Substitutions in a nanobody against a putative zinc ribbon domain-containing protein

The starting design was a 126-residue nanobody that sat against a largely helical face of its target, a putative zinc ribbon domain-containing protein. All the complexes described here were modeled, and the binding outcomes are predictions drawn from those models rather than measurements.

Target sequence: MMKICIACGMPMSQAADFPDGDESKDYCVYCARPDGMMQSYPEKLEGTVAFLMRTQGFDEKAAREVAVRTLAQLPAWKAVRSE

Starting nanobody: QVQLQESGGGLVQPGGSLRLSCAASGFTFGDDDLYWVRQAPEKGLEWVSTIGADSTTTYYKDSVKGRFTVSRDNAKNTLYLQMNSLKPEDAAQYYCAKLKEYFNEYDNNTNVFAYRGQGTQVTVSS

The two are predicted to dock like this:
């Protein structure tokens, strides 16, 4: 069964999808920091907000609502979003 | 399959009103946030409004706030946009939309509004 990134939902089918090709990870290369560790919730949230504003024309309030709701459905963030 | 079908567009004078509808099927309608987006000639897609699955949480682009009202009827699987005080700059193809199941902030080519219908044209002129 193909792994699904716990932080963004991306299917991970190739070594290139994993941080440094490390297929033991349960998060994808895009959700990793440069040192290979998974981003924190605040890092992921703010990056997603900025992405939605930059690419989809959302204002900040709408982008934040979309980002919060989208992330809340993912395994990595269900337990920590209350921080 | 996710299906969205927009209707209710037309030609109105400045200051006029239109009510857009969006019939939805192929997904659990009441579980999803839904969006109105629009595309004017020679422009990309532009977000207009969001309504939450709860039917009460709403957001609007600043330029339409106070003039447009988004609503939904989960029993009828239908999304609405009431557009009042229409201006020439509101003329566009309007789409209802649902977000892609996943996306990430490093893929600038991702179309986050991956599910939308054929659109309905709104034209504002004398």
């Amino acid at each position: 069964m193909m792994k699904i990134c716990i932080a963004c939902g991306m299917p991970m089918s190739q070594a290139a999808d994993f941080p440094d090709g490390d297929e033991s990870k349960d998060y994808c290369v895009y959700c990793a920091r440069p040192d290979g560790m998974m981003q924190s919730y605040p890092e992921k949230l703010e990056g997603t907000v900025a992405f939605l504003m930059r690419t989809q024309g959302f204002d900040e309030k709408a982008a934040r609502e979309v980002a919060v709701r989208t992330l809340a459905q993912l395994p990595a963030w269900k337990a920590v979003r209350s921080e | 399959q996710v299906q969205l079908q927009e209707s209710g567009g037309g030609l109105v004078q400045p200051g006029g009103s239109l009510r857009l509808s969006c019939a939805a099927s192929g997904f659990t309608f009441g579980d999803d946030d839904l969006y109105w987006v629009r595309q004017a000639p020679e422009k990309g897609l532009e977000w207009v409004s969001t309504i939450g699955a709860d039917s009460t949480t709403t957001y609007y682009k600043d330029s339409v706030k106070g003039r447009f009202t988004v609503s939904r009827d989960n029993a009828k699987n239908t999304l609405y946009l009431q557009m009042n005080s229409l201006k020439p700059e509101d003329a566009a193809q309007y789409y209802c939309a649902k977000l892609k199941e996943y996306f990430n902030e490093y893929d600038n080519n991702t179309n986050v509004f991956a599910y939308r219908g054929q659109g309905t044209q709104v034209t504002v002129s004398s």

Residues are numbered sequentially along each chain, not by an antibody scheme. The binder's CDR3 loop supplied much of the interface, laying Phe103 and Val112 against target Phe51 and Leu52, and Tyr102 along a target strand. Binder Tyr35, Trp47 and Phe113 gathered around target Phe58, while binder Asp33 and Glu105 formed salt bridges with target Arg69 and Lys44, respectively. Each variant was built on the running best and compared with it, and only substitutions that ranked higher were carried forward.

The first variant was Glu105→Ile in CDR3. Besides its salt bridge, the glutamate touched target Gly47 and Phe51 and made a backbone hydrogen bond to Arg54. Predicted binding was essentially unchanged. Isoleucine lay against target Thr48 and Phe51, and binder Tyr106 gained hydrogen bonds to target Tyr30 and Lys44, suggesting that the salt bridge was replaceable.

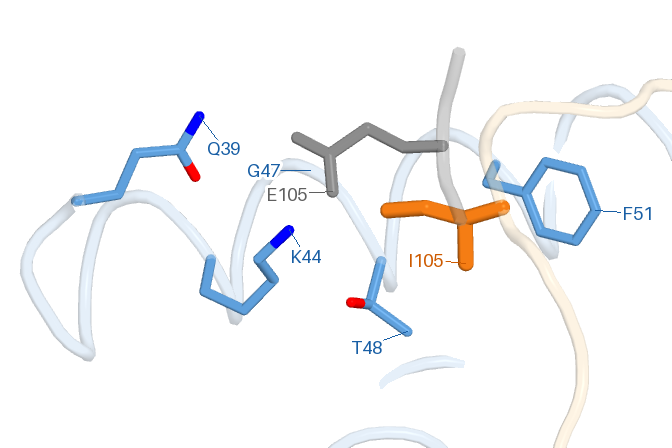
Glu105→Ile, with the old side chain gray, the new one orange, and target residues including Lys44, Thr48 and Phe51 blue. Throughout, dashed lines are the polar contacts of just the one model drawn; the discussion ignores those that don't recur across predictions.

Gly52→Phe changed a CDR2 residue that only grazed target Arg69. This variant ranked higher and became the running best. The ring rested against target Glu65 and Arg69, probably filling empty space along the hydrocarbon stems of those charged side chains. Binder Tyr59 lost its hydrogen bond to target Glu65, apparently an affordable cost.

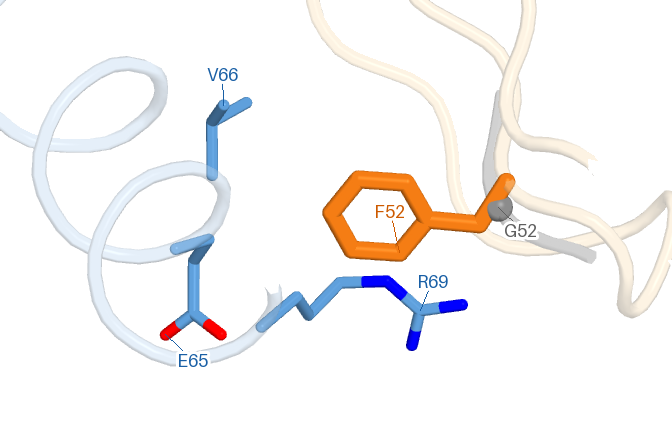
Gly52→Phe beside target Glu65, Val66 and Arg69.

Tyr59→Val replaced a CDR2 ring that spanned target Lys61, Ala62 and Glu65. Predicted affinity was lower. Valine reached only Ala62, so it was probably too short to cover this stretch of helix.

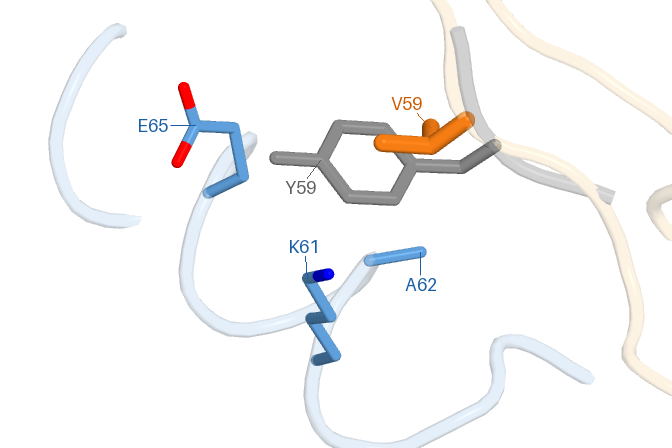
Tyr59→Val with target Lys61, Ala62 and Glu65.

Tyr102→Met and Phe113→Leu came together in CDR3. The tyrosine had covered target Gly9, Met10 and Pro11, and the phenylalanine had touched Gln56 and Phe58. The pair was predicted to bind worse. Methionine lost Pro11, while leucine kept both partners and added a backbone hydrogen bond to Gln56. Losing aromatic surface may have mattered, but neither substitution can be blamed alone.

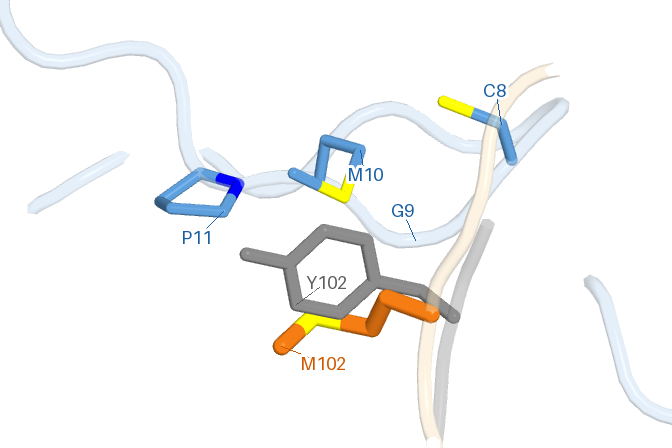
Tyr102→Met near target Gly9, Met10 and Pro11.

Tyr102→His altered the same contact with target Gly9, Met10 and Pro11. It ranked about level with the running best. Histidine touched only Gly9, and binder Thr110 picked up target Phe51. Full coverage of the strand therefore seemed unnecessary.

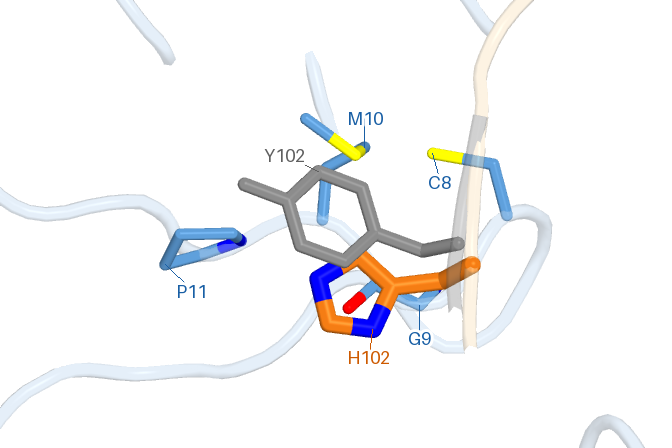
Tyr102→His near target Gly9, Met10 and Pro11.

Tyr59→Asp returned to the ring lying across target Lys61, Ala62 and Glu65. Predicted binding was reduced. Aspartate gave up that packing and put a negative charge near Glu65, a likely source of repulsion. Binder Tyr35 and Trp47 also lost contacts with the target loop around Phe58.

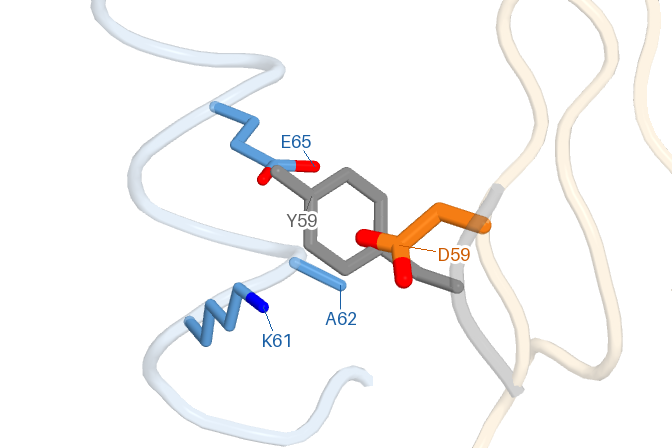
Tyr59→Asp with target Lys61, Ala62 and Glu65.

The next variant combined Glu105→Gly and Asn108→Glu in CDR3. Glu105 still paired with target Lys44 and contacted Gly47, Phe51 and Arg54, whereas Asn108 now only brushed the last two. The variant was predicted to bind more tightly, and both substitutions were kept. Gly105 made little contact, but Glu108 lay against target Arg54 and Thr55, forming a salt bridge with the arginine. Binder Asn104 also gained contact with target Met10 and a backbone hydrogen bond to Lys44. The new charge pair, a more pliable loop, or both could be responsible.

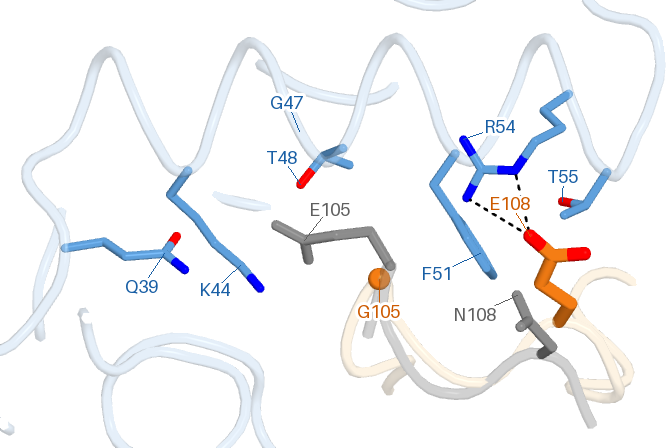
Glu105→Gly and Asn108→Glu among target residues including Lys44, Phe51, Arg54 and Thr55.

Leu34→Met changed a CDR1 residue with no lasting target contact. Predicted affinity stayed about the same. Methionine did not engage the target either, which probably explains the indifference.

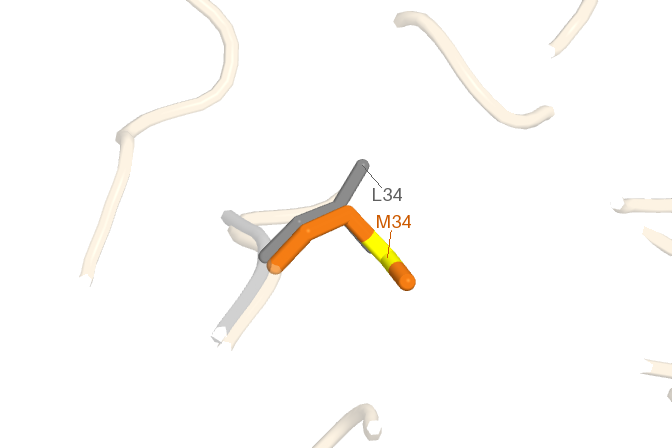
Leu34→Met, with no target residue near enough to draw.

Phe52→Gly and Gly105→Glu restored two starting residues, replacing the ring against target Glu65 and Arg69 and a glycine that skimmed Phe51. This variant ranked far lower. Glu105 regained its salt bridge to target Lys44, but position 52 lost its packing, and binder Asn104 lost its links to target Met10 and Lys44. The ring's earlier benefit suggests that its removal contributed, although the two effects were not separated.

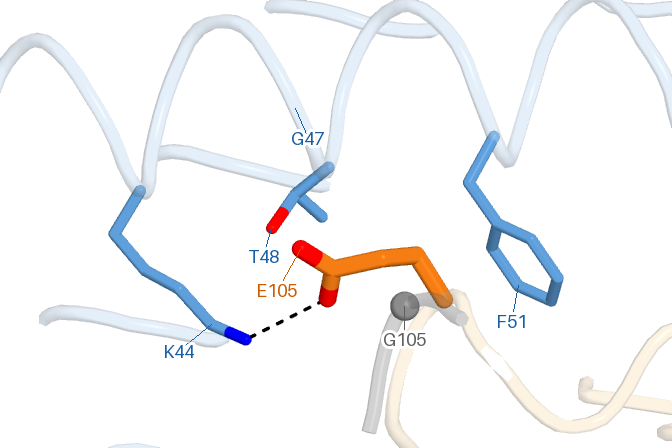
Gly105→Glu beside target Lys44, Gly47, Thr48 and Phe51.

Tyr102→Leu was paired with Glu108→Trp, changing the residue on the target strand and the partner of target Arg54. The pair was predicted to bind more weakly. Leucine ended up faintly touching target Thr70 and Leu74, and tryptophan lay on Met10. This suggests a rearranged CDR3 as well as a lost salt bridge, with neither substitution isolated as the cause.

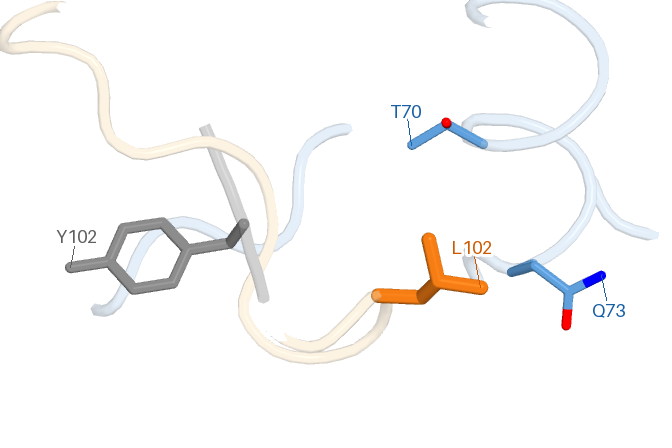
Tyr102→Leu near target Thr70 and Gln73, with the old binder overlaid on the new pose.

Tyr106→Trp enlarged a CDR3 ring that rested on target Tyr30. Predicted affinity was lower. Tryptophan reached target Cys8, Tyr30, Lys44, Thr48 and Phe51, but binder Phe103 lost target Leu52 and Thr70, and binder Tyr102 lost target Met10. The larger ring probably won its contacts by displacing better-placed neighbors.

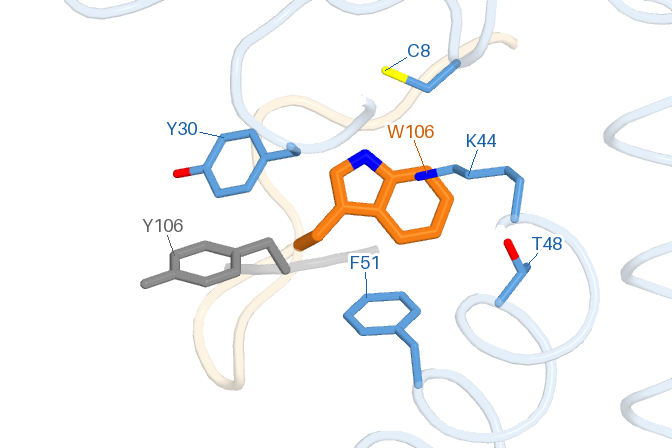
Tyr106→Trp amid target Cys8, Tyr30, Lys44, Thr48 and Phe51.

Asp33→Ala in CDR1 came with Asn104→Ile in CDR3. The aspartate had paired with target Arg69, and the asparagine had contacted Met10, Tyr30 and Lys44. The variant ranked lower. Neither new residue held a steady contact, so either loss could account for the result.

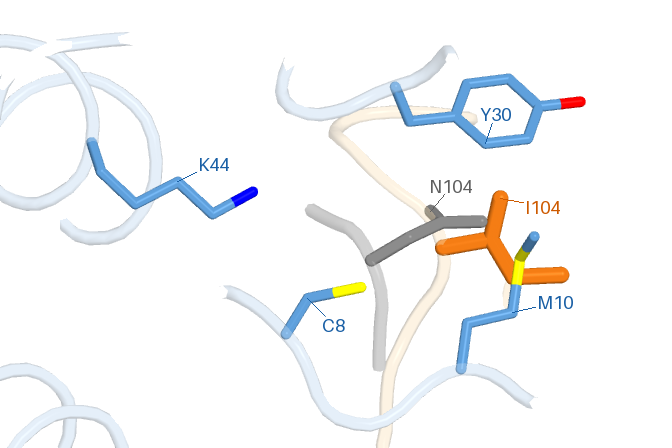
Asn104→Ile with target Cys8, Met10, Tyr30 and Lys44.

Tyr35→Trp changed the CDR1 ring against target Phe58 and Val66. It was predicted to bind far worse. Tryptophan kept both partners and binder Tyr59 regained its hydrogen bond, but binder Phe52 lost target Glu65, and binder Asp62 lost a backbone hydrogen bond to target Asp59. Extra bulk may have shifted the fit, though these contacts hardly explain so large a drop.

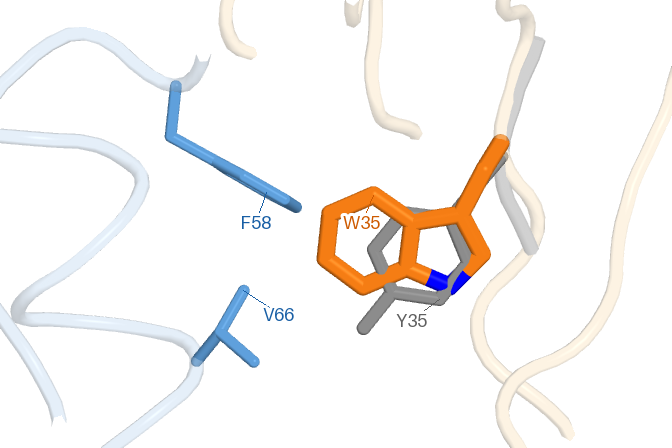
Tyr35→Trp against target Phe58 and Val66.

Asn104→Asp put a charge on the residue that touched target Met10 and Tyr30 and made a backbone hydrogen bond to Lys44. Predicted binding was reduced. Aspartate lost that bond and scarcely met the other partners. Since the two side chains have similar shapes, the cost of partly burying a charge is a plausible reason.

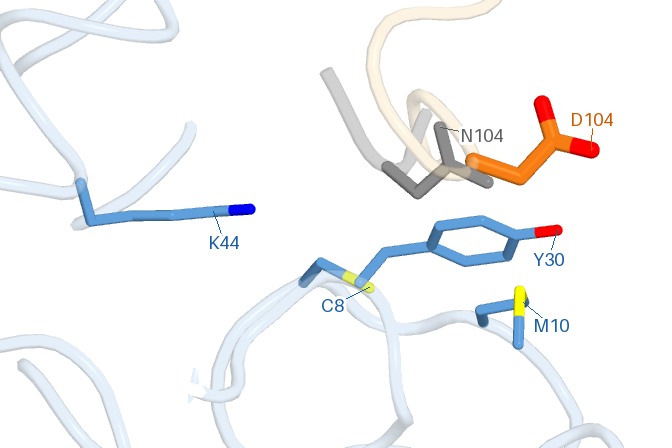
Asn104→Asp with target Cys8, Met10, Tyr30 and Lys44.

Lys100→Ala shortened a CDR3 residue that had no stable contact with the target. The variant ranked higher and became the running best. Alanine made no stable contact either, so the interface does not explain the gain. An indirect effect on loop shape or charge is possible.

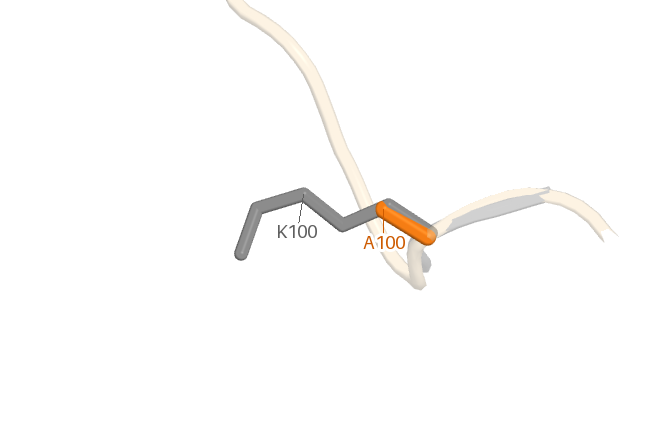
Lys100→Ala, with no target residue close enough to show.

Tyr106→Gly removed the ring resting on target Tyr30. Predicted binding was about the same. Glycine hardly reached Tyr30, and binder Asn104 traded its contacts with target Met10 and Lys44 for one with Cys8. The ring appeared dispensable, as did those particular Asn104 contacts.

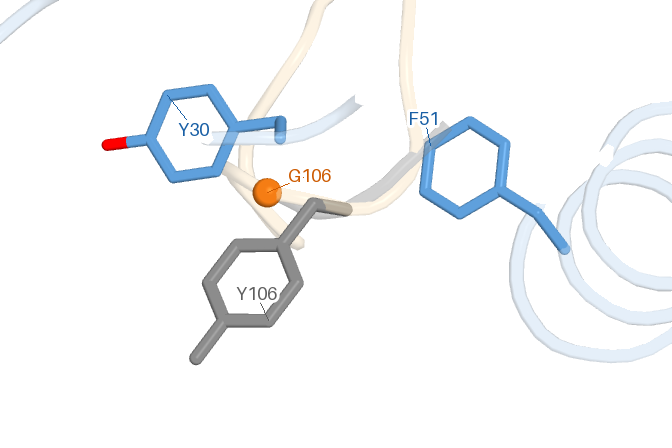
Tyr106→Gly near target Tyr30 and Phe51.

Leu34→Met was tried again on the updated running best, where the leucine still lacked a steady target partner. The two designs ranked about equally, consistent with methionine also staying out of the interface.

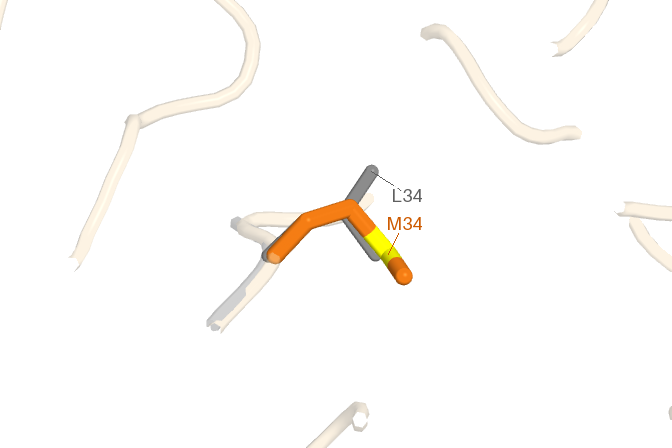
Leu34→Met, without any target residue in drawing range.

Val112→Asn placed a polar group where CDR3 met target Phe51 and Gln56. The variant was predicted to bind more weakly. Asparagine held neither contact, and binder Tyr35 lost target Val66 while gaining a hydrogen bond to Gln56. The valine may have helped seat the whole binder.

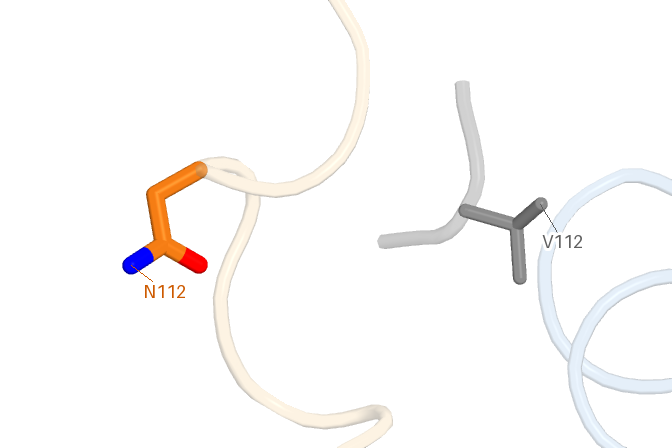
Val112→Asn, with the old binder overlaid on the new pose and no target residue near enough to draw.

Val112→Ser put a smaller polar residue at the same contact with target Phe51 and Gln56. Predicted affinity was far lower. Serine also disengaged, and binder Tyr35, Phe52 and Tyr59 lost target Val66, Glu65 and Lys61, respectively. Both substitutions at this position point to a need for nonpolar packing.

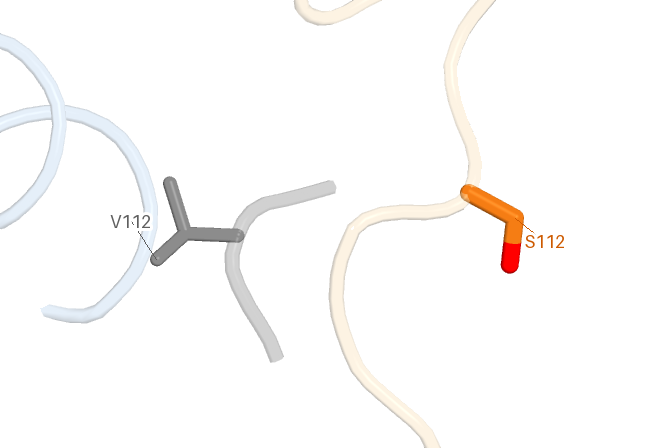
Val112→Ser, with the old binder overlaid on the new pose and no target residue close enough to show.

The best design overall carried Gly52→Phe, Lys100→Ala, Glu105→Gly and Asn108→Glu. It ranked far higher than the start, and its interface was predicted with moderate confidence.

Final nanobody: QVQLQESGGGLVQPGGSLRLSCAASGFTFGDDDLYWVRQAPEKGLEWVSTIFADSTTTYYKDSVKGRFTVSRDNAKNTLYLQMNSLKPEDAAQYYCAKLAEYFNGYDENTNVFAYRGQGTQVTVSS

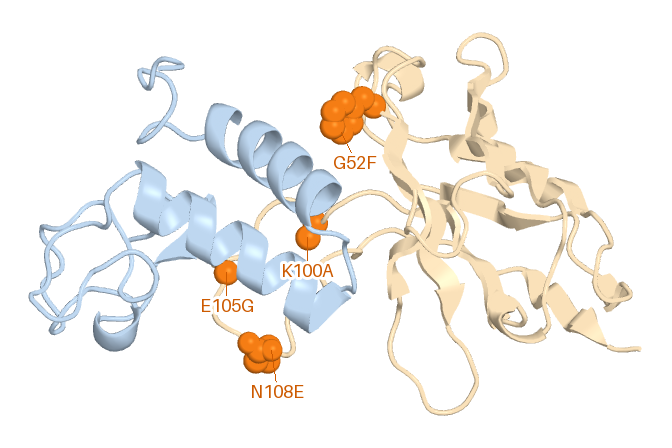
The final complex, with the target pale blue, the binder pale orange and side chains that differ from the start as orange spheres.

The predictions favored a binder that covered the target helix from Lys61 to Arg69 with aromatic rings, using Phe52 and Tyr59, and that kept nonpolar Val112 against target Phe51 and Tyr35 against target Phe58. Binder Trp47, Phe103 and Phe113 completed that packing, though none was tested alone. Around it, the favored arrangement had neutral Asn104, alanine rather than lysine at 100, and acidic residues at 33 and 108 facing target Arg69 and Arg54, with the evidence for those acids and for Gly105 coming only from paired substitutions. Histidine at binder position 102 and glycine at 106 were tolerated. The models argued against a short or acidic side chain at 59, aspartate at 104, polar residues at 112, and tryptophan at 35 or 106, where added bulk came with lost contacts elsewhere.